# Mutating an antibody Fv against a rhodanese domain-containing protein

The target is a rhodanese domain-containing protein from an unclassified Chloroflexota bacterium, and the sequence used here may be a single domain of it.

Target sequence: MSEEPFIELEPEEAATMLDEGRLTVIDVRQPYEYTSGHIEDATLVPIEGLYSFARSLAEQNLAKDAPIMFVCAVGQRSAAAAEVAAIAGFTSVYNLAGGMSNWTYTGLPVVRGN

The site combines the target's helical residues Leu50, Tyr51, Ala54, Gln76, Glu83, Val84, Ala86 and Ile87 with its loop residues Pro5, Gly49, Val74 and Gly75.

Starting Fv: VH: DVQLKQSGPGLVQPSQSLSITCTVSGFSLTKYSVHWVRQSPGKGLEWLGVIDVQGNTDYNAAFISRLTISKDNSKSQVFFKMNSLQANDTGIYYCGRQGRIGAMDYWGQGTSVTVSS VL: DIQMTQTTSSLSASLGDRVTISCRASQDIGRFLNWYQQKPDGTVKLLIYYTSRLESGVPSRFSGSGSGTDYSLTISNLEQEDIATYFCQQVNIKPYTFGGGTKLEIK

The two are predicted to dock like this:
Amino acid sequence: MSEEPFIELEPEEAATMLDEGRLTVIDVRQPYEYTSGHIEDATLVPIEGLYSFARSLAEQNLAKDAPIMFVCAVGQRSAAAAEVAAIAGFTSVYNLAGGMSNWTYTGLPVVRGN
Amino acid sequence: DVQLKQSGPGLVQPSQSLSITCTVSGFSLTKYSVHWVRQSPGKGLEWLGVIDVQGNTDYNAAFISRLTISKDNSKSQVFFKMNSLQANDTGIYYCGRQGRIGAMDYWGQGTSVTVSS
Amino acid sequence: DIQMTQTTSSLSASLGDRVTISCRASQDIGRFLNWYQQKPDGTVKLLIYYTSRLESGVPSRFSGSGSGTDYSLTISNLEQEDIATYFCQQVNIKPYTFGGGTKLEIK
């Protein structure tokens, strides 16, 4: 009974869902990490304190059934963000398996800047 | 079977350094952050710092000038070093794995440290 | 830093009793609070994370509740192995501060 409250997505699965317009991407890294390379159209919502992150996520005004993928460098910070989203009532929660490290190793596209 | 085993000295002279090695098994340091806490008679449990999966550290400001946390992923070891120990640094030092919602879900057995005059 | 206060430092109860241990935060921590059990030999075990979520393998007689600044751990049907010191910890923001602990004894 230790199932995670979210689903791990491999980069190719995530890319397919993005291409279909069926995935909102929240990047939870720090701004300098985001500007150095991120997934196109990812919204930056840094995680530092869990309660402040929960409030910042609520401010995005996303539908509770919207498919949302959280991303960080290697998947750990974003797993914490995914847990917070599940507690907040989101029902289609994903974590990018291996984070941006795995995304770039797979050869998927990255944009720079804001 | 997740386990964190701690080593290091029990008796330390004032102004010397404390070094503790936390050797982990049953999980990878590339997938879990490790925290350090101590327990002292005067101040109870105090969070000291964390090393994340990328090797980045964050320290309690009260200790940042004399504390270094590092690791070797290939050896499954986390290293704790604190300089300039004084009598009020006497206590039990623990490493612990970060689990769900920031909890330390597995703790080492503790290293008892006495700073004698 | 967020201060965590457990005003009861020591508590004595009988087997089978229901006990409640209180923990107060100096500011709203949004239920980002965990509970630990420290046995007399020094071993520490996670009991509850996020105020009320039971860690795997923890008996159902343990429960947690609270919101805002006020939190509690409840042990129903107290057993001999529950002799321990209980600590709360906020995990909202670093440094992740602990309460002073509540030592539970069985009389």

Residues marked VH or VL belong to the antibody and are numbered sequentially along each chain; all others belong to the target. Every structure and binding outcome here is computed, not measured.

At the start, VL Asp28, Phe32 and Asn92 gather around the target's Leu50 and Tyr51. VH Arg100 and Ile101 meet the target at Glu83, while VH Val53 and Gln54 reach its Gln76 and Val74, respectively. Each mutant is built on and compared with the parent, meaning the best design so far.

## VL S52D

VL S52D is predicted to be advantageous, and the mutant becomes the parent. Neither serine nor aspartate at this CDR-L2 position keeps a lasting contact with the target, so the contacts do not explain the gain.

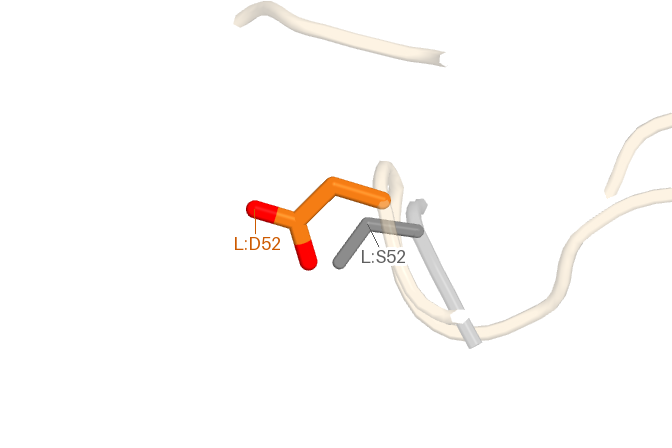
VL S52D, with the old side chain gray and the new one orange; target residues, blue in the close-ups, are too distant to appear here. Throughout, dashed lines are the polar contacts of just the one model drawn; only those that persist from model to model count as bonds in the text.

## VH I101L

The prediction for VH I101L is that it is damaging, so isoleucine stays. In CDR-H3, the parent's isoleucine rests against Glu83 and hydrogen-bonds to it through the backbone. Leucine keeps both interactions and also touches Ile87. No lost contact accounts for the result, though the β-branched isoleucine may support the loop's shape better.

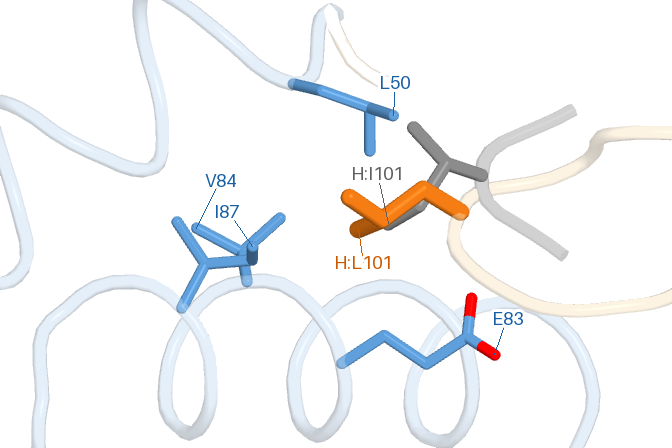
VH I101L beside the target's Leu50, Glu83, Val84 and Ile87.

## VL I29Y

VL I29Y is predicted to be damaging and is dropped. Isoleucine and tyrosine alike only graze Tyr51 from this CDR-L1 position. The ring therefore adds bulk without adding interface, and may disturb the loop that presents VL Asp28 and Phe32.

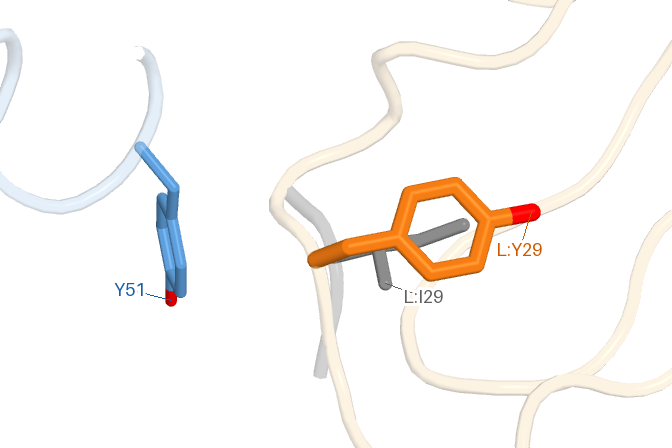
VL I29Y near the target's Tyr51.

## VH I101P

With VH I101P, the predicted effect is severely damaging, and the parent stands. The mutant cannot be placed reliably on the target. Proline has no amide hydrogen and restricts the backbone, so it plausibly removes the isoleucine's main-chain hydrogen bond to Glu83 or bends CDR-H3. Leucine, which keeps that bond, costs less.

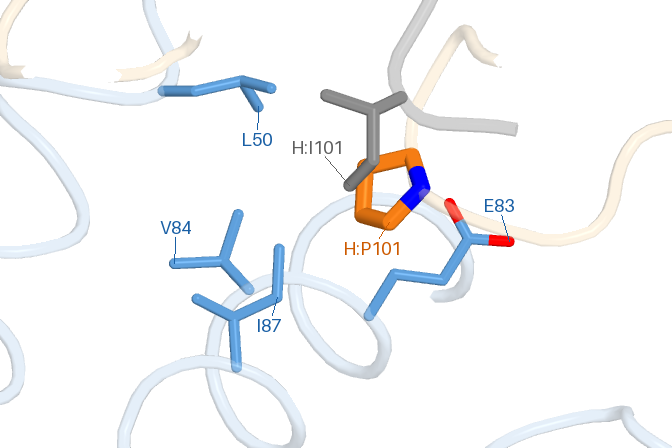
VH I101P with the target's Leu50, Glu83, Val84 and Ile87.

## VH V53S and VL N92K

Together, VH V53S and VL N92K are predicted to be highly damaging, and neither is kept. In the parent, VH Val53 in CDR-H2 brushes Val74 and Gln76, while VL Asn92 in CDR-L3 hydrogen-bonds to the backbone of Leu50 and Tyr51. The mutant has no dependable binding geometry. A long, charged lysine could upset that close backbone pairing, but its effect cannot be separated from the serine's.

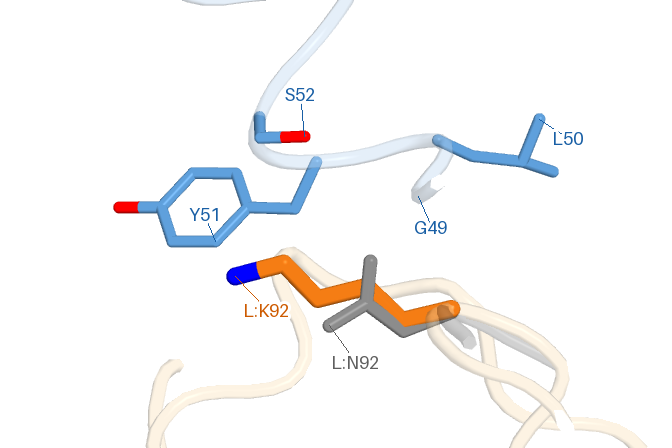
VL N92K, laid onto the parent's pose, with the target's Gly49, Leu50, Tyr51 and Ser52.

## VL I29F and VL F32W

Combining VL I29F with VL F32W is predicted to be strongly damaging, leaving the parent unchanged. VL Ile29 is marginal to the interface, whereas VL Phe32 nestles against Leu50, Tyr51 and Val84. With both enlarged, no convincing complex emerges. Crowding around CDR-L1 is a reasonable guess, and either mutation could cause it.

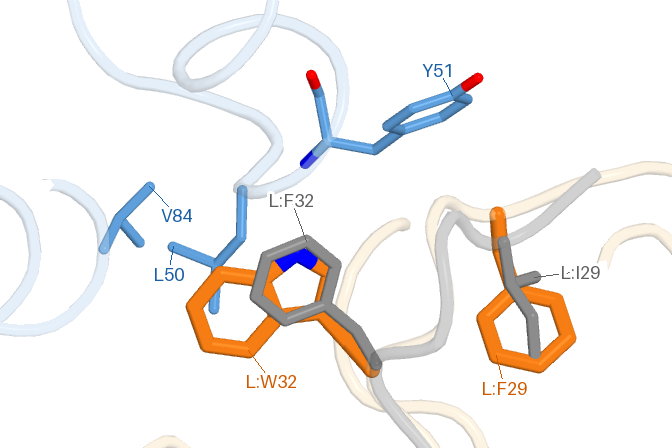
VL I29F and F32W, superimposed on the parent's pose, with the target's Leu50, Tyr51 and Val84.

## VL F32Y

VL F32Y is predicted to be damaging, so phenylalanine remains. Tyrosine reaches the same Leu50, Tyr51 and Val84, and the contacts show no obvious loss. The added hydroxyl may be costly to bury against this largely nonpolar patch.

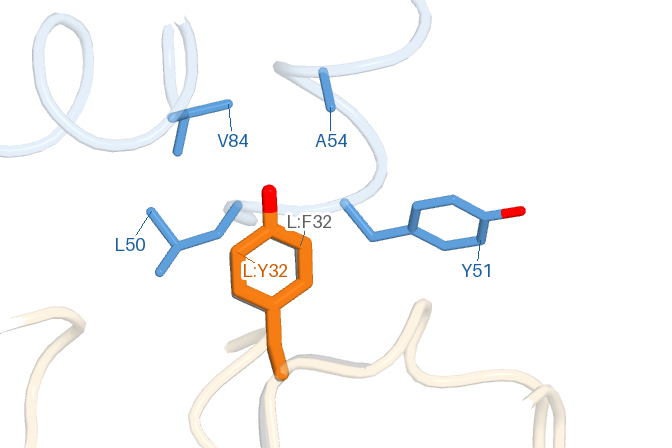
VL F32Y among the target's Leu50, Tyr51, Ala54 and Val84.

## VH S33H

VH S33H is predicted to be tolerated, with essentially no change, and is not carried forward. The CDR-H1 serine hydrogen-bonds to Gln76, whereas histidine leans against that residue. Exchanging a polar bond for surface contact appears to be an even trade.

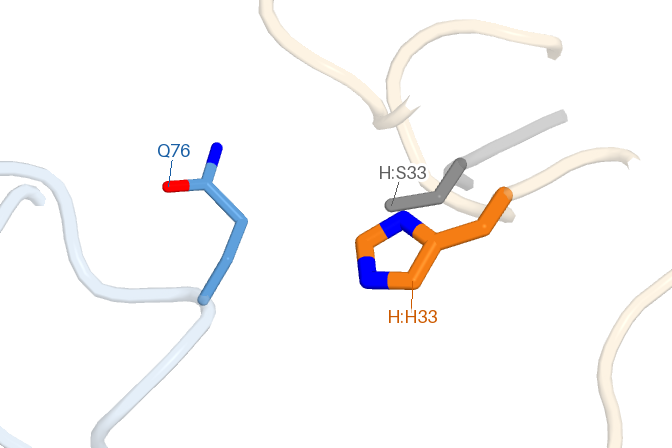
VH S33H next to the target's Gln76.

## VH R100F and VL N92D

The pair VH R100F and VL N92D is predicted to be advantageous, and both enter the parent. VH Arg100 forms salt bridges with Glu4 and Glu83 in the starting model, but by this stage it only hydrogen-bonds to the backbone of Glu3. Phenylalanine instead lies against Met1, Pro5, Glu83 and Ile87, and neighbouring VH Ile101 gains contact with Val84.

VL Asp92 preserves the asparagine's hydrogen bonds to the Leu50 and Tyr51 backbone and adds packing against Tyr51. The surface around Pro5 and Ile87 seems to welcome a nonpolar ring despite the nearby glutamates, although either mutation could supply the gain.

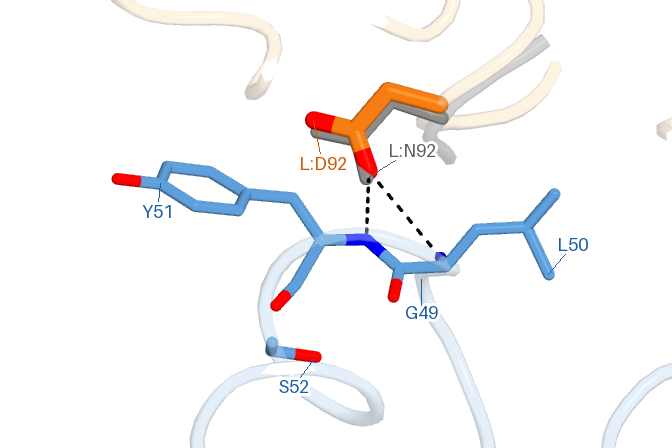
VL N92D with the target's Gly49, Leu50, Tyr51 and Ser52.

## VL D92T

On its own, VL D92T is predicted to be severely damaging, and aspartate is retained. Where the parent hydrogen-bonds to the Leu50 and Tyr51 backbone, the mutant finds no trustworthy docking arrangement. Threonine branches close to the main chain and lacks the planar end group shared by asparagine and aspartate, so it probably cannot reproduce their geometry.

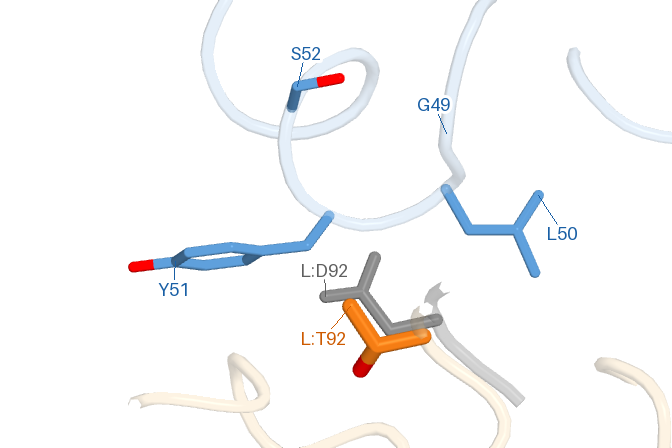
VL D92T alongside the target's Gly49, Leu50, Tyr51 and Ser52.

## VH F100H and VL V91M

A mutant carrying VH F100H and VL V91M is set aside, as the pair is predicted to be damaging. Histidine only skims Glu3 and Glu83, giving up the phenylalanine's broad packing. In CDR-L3, methionine makes as little contact with Leu50 as valine does.

The Fv also shifts: VH Asp52 replaces VH Val53 against Gln76, and VH Ile101 leaves Val84. A smaller, more polar ring at VH 100 is a plausible cause, but the methionine may contribute.

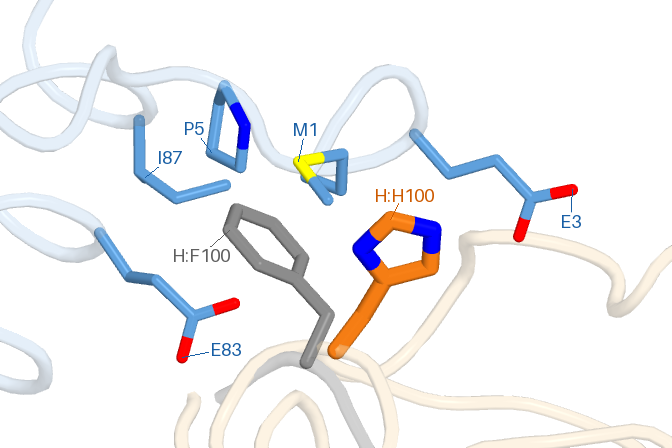
VH F100H with the target's Met1, Glu3, Pro5, Glu83 and Ile87.

## VL Y50S and VL D92E

VL Y50S with VL D92E is predicted to be very damaging, and both are discarded. The CDR-L2 tyrosine covers Ile87, which serine scarcely reaches. Glutamate at VL 92 keeps the backbone hydrogen bonds and the Tyr51 packing, and also meets Gly49. This points toward the lost aromatic contact, though strain from the longer glutamate cannot be excluded.

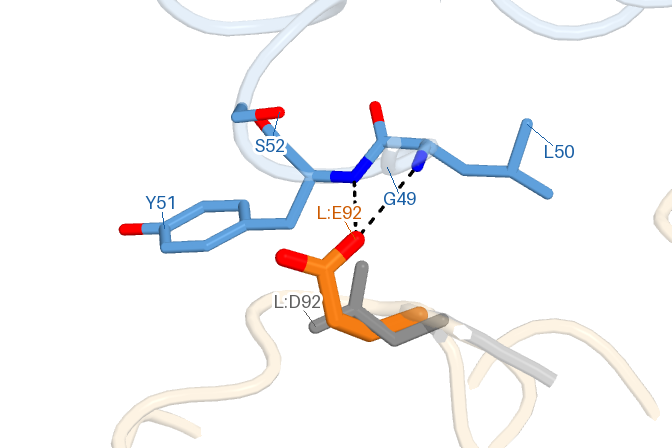
VL D92E beside the target's Gly49, Leu50, Tyr51 and Ser52.

## VH D52W and VL E55Q

Making VH D52W and VL E55Q together is predicted to be advantageous, and this mutant becomes the parent. In CDR-H2, aspartate hardly engages Gln76, whereas tryptophan settles against it as VH Val53 loses that contact. Neither residue at VL 55, in CDR-L2, touches the target consistently. A broad indole against the glutamine offers a visible explanation, but removing either negative charge might also matter.

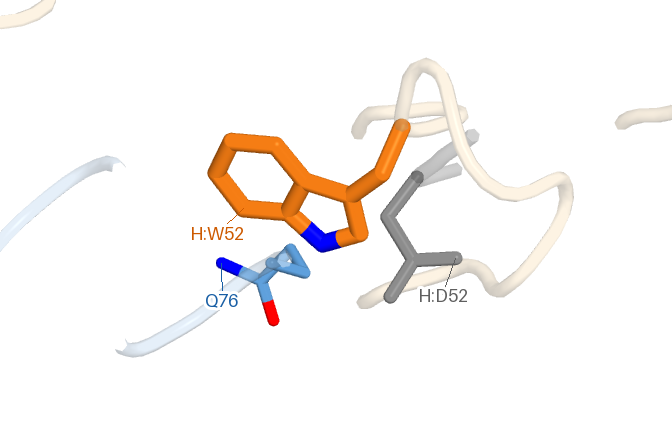
VH D52W next to the target's Gln76.

## VL Y50W

For VL Y50W the prediction is neutral: the mutation is tolerated, and the parent keeps tyrosine. Both rings sit against Ile87, suggesting that either aromatic face serves. New contacts from VH Gln54 to Gly75 and from VH Phe100 to Ala86 bring no net benefit.

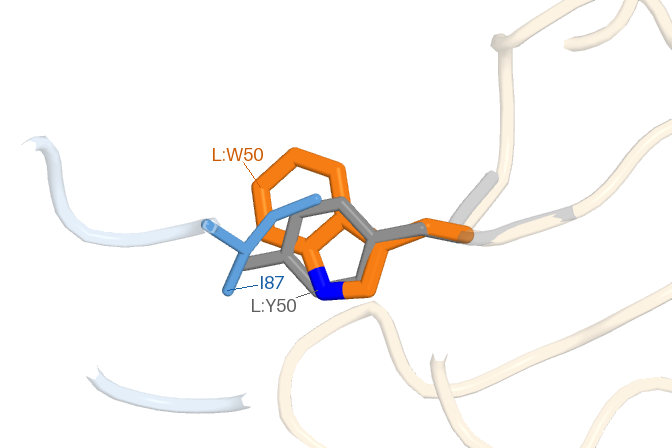
VL Y50W with the target's Ile87.

## VH G99N and VL R53F

VH G99N plus VL R53F is predicted to be strongly damaging, so the parent stays. VH Gly99 in CDR-H3 lies at the edge of Glu83, and VL Arg53 in CDR-L2 rests on Ile87. The mutant's placement is too uncertain to read contacts from. The loop may need glycine's conformational freedom, or a rigid ring may fit poorly where arginine can bend.

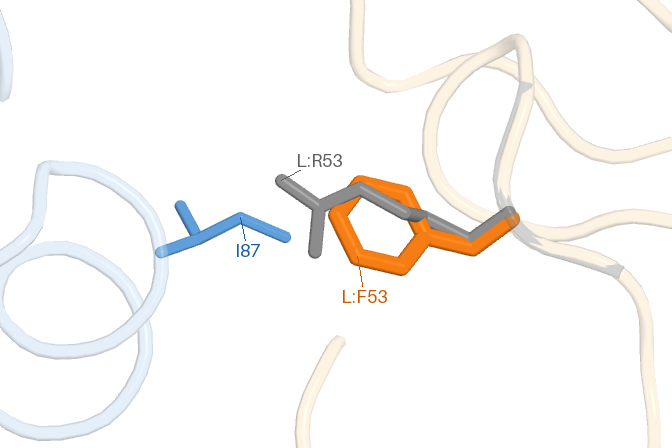
VL R53F, laid onto the parent's pose, near the target's Ile87.

## VL D28Y and VL F32H

The CDR-L1 mutations VL D28Y and VL F32H are predicted to be highly damaging and are not adopted. In the parent, VL Asp28 touches and hydrogen-bonds to Tyr51, while VL Phe32 contacts Leu50, Tyr51, Ala54 and Val84. No well-defined complex is obtained for the mutant. Losing the carboxylate, putting a polar ring on the hydrophobic patch, or both could be responsible.

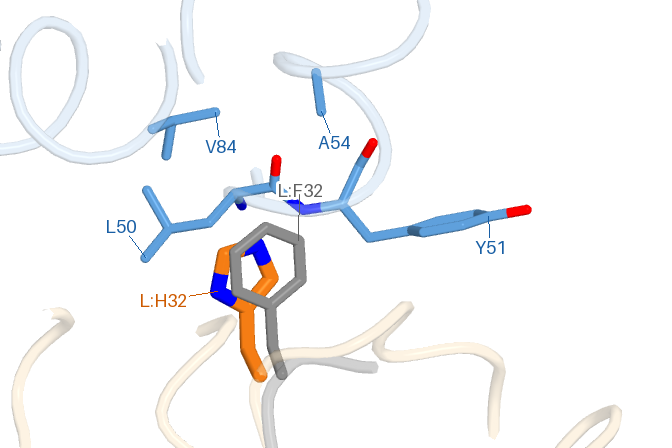
VL F32H among the target's Leu50, Tyr51, Ala54 and Val84.

## The Fv with VH D52W and R100F, and VL S52D, E55Q and N92D

The best design overall carries these five mutations. It is predicted to be far better than the starting Fv, and its interface is modelled with confidence.

Final Fv: VH: DVQLKQSGPGLVQPSQSLSITCTVSGFSLTKYSVHWVRQSPGKGLEWLGVIWVQGNTDYNAAFISRLTISKDNSKSQVFFKMNSLQANDTGIYYCGRQGFIGAMDYWGQGTSVTVSS VL: DIQMTQTTSSLSASLGDRVTISCRASQDIGRFLNWYQQKPDGTVKLLIYYTDRLQSGVPSRFSGSGSGTDYSLTISNLEQEDIATYFCQQVDIKPYTFGGGTKLEIK

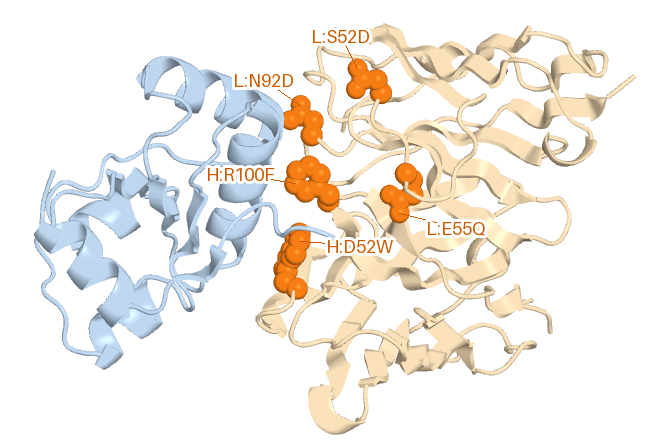
The whole final complex, with the target pale blue, the Fv pale orange and the side chains that differ from the start as orange spheres.

## What this target wants from a binder

Around the target's Leu50 and Tyr51, the predictions favor phenylalanine at VL 32 and a short hydrogen-bonding residue, aspartate or asparagine, at VL 92. VL Asp28 provides a further polar partner for Tyr51.

Around Glu83 and Ile87, they favor isoleucine at VH 101 with its backbone hydrogen bond intact, and tyrosine or tryptophan at VL 50, with VL Arg53 alongside. Phenylalanine at VH 100 and, facing Gln76, tryptophan at VH 52 also appear suitable, although each is supported only by paired mutations.

The predictions argue most clearly against proline at VH 101 and threonine at VL 92, and less strongly against leucine at VH 101 and tyrosine at VL 29 or 32. Overall, they favor aromatic packing added from VH while the backbone hydrogen bonds and the existing fit of CDR-L1 are preserved.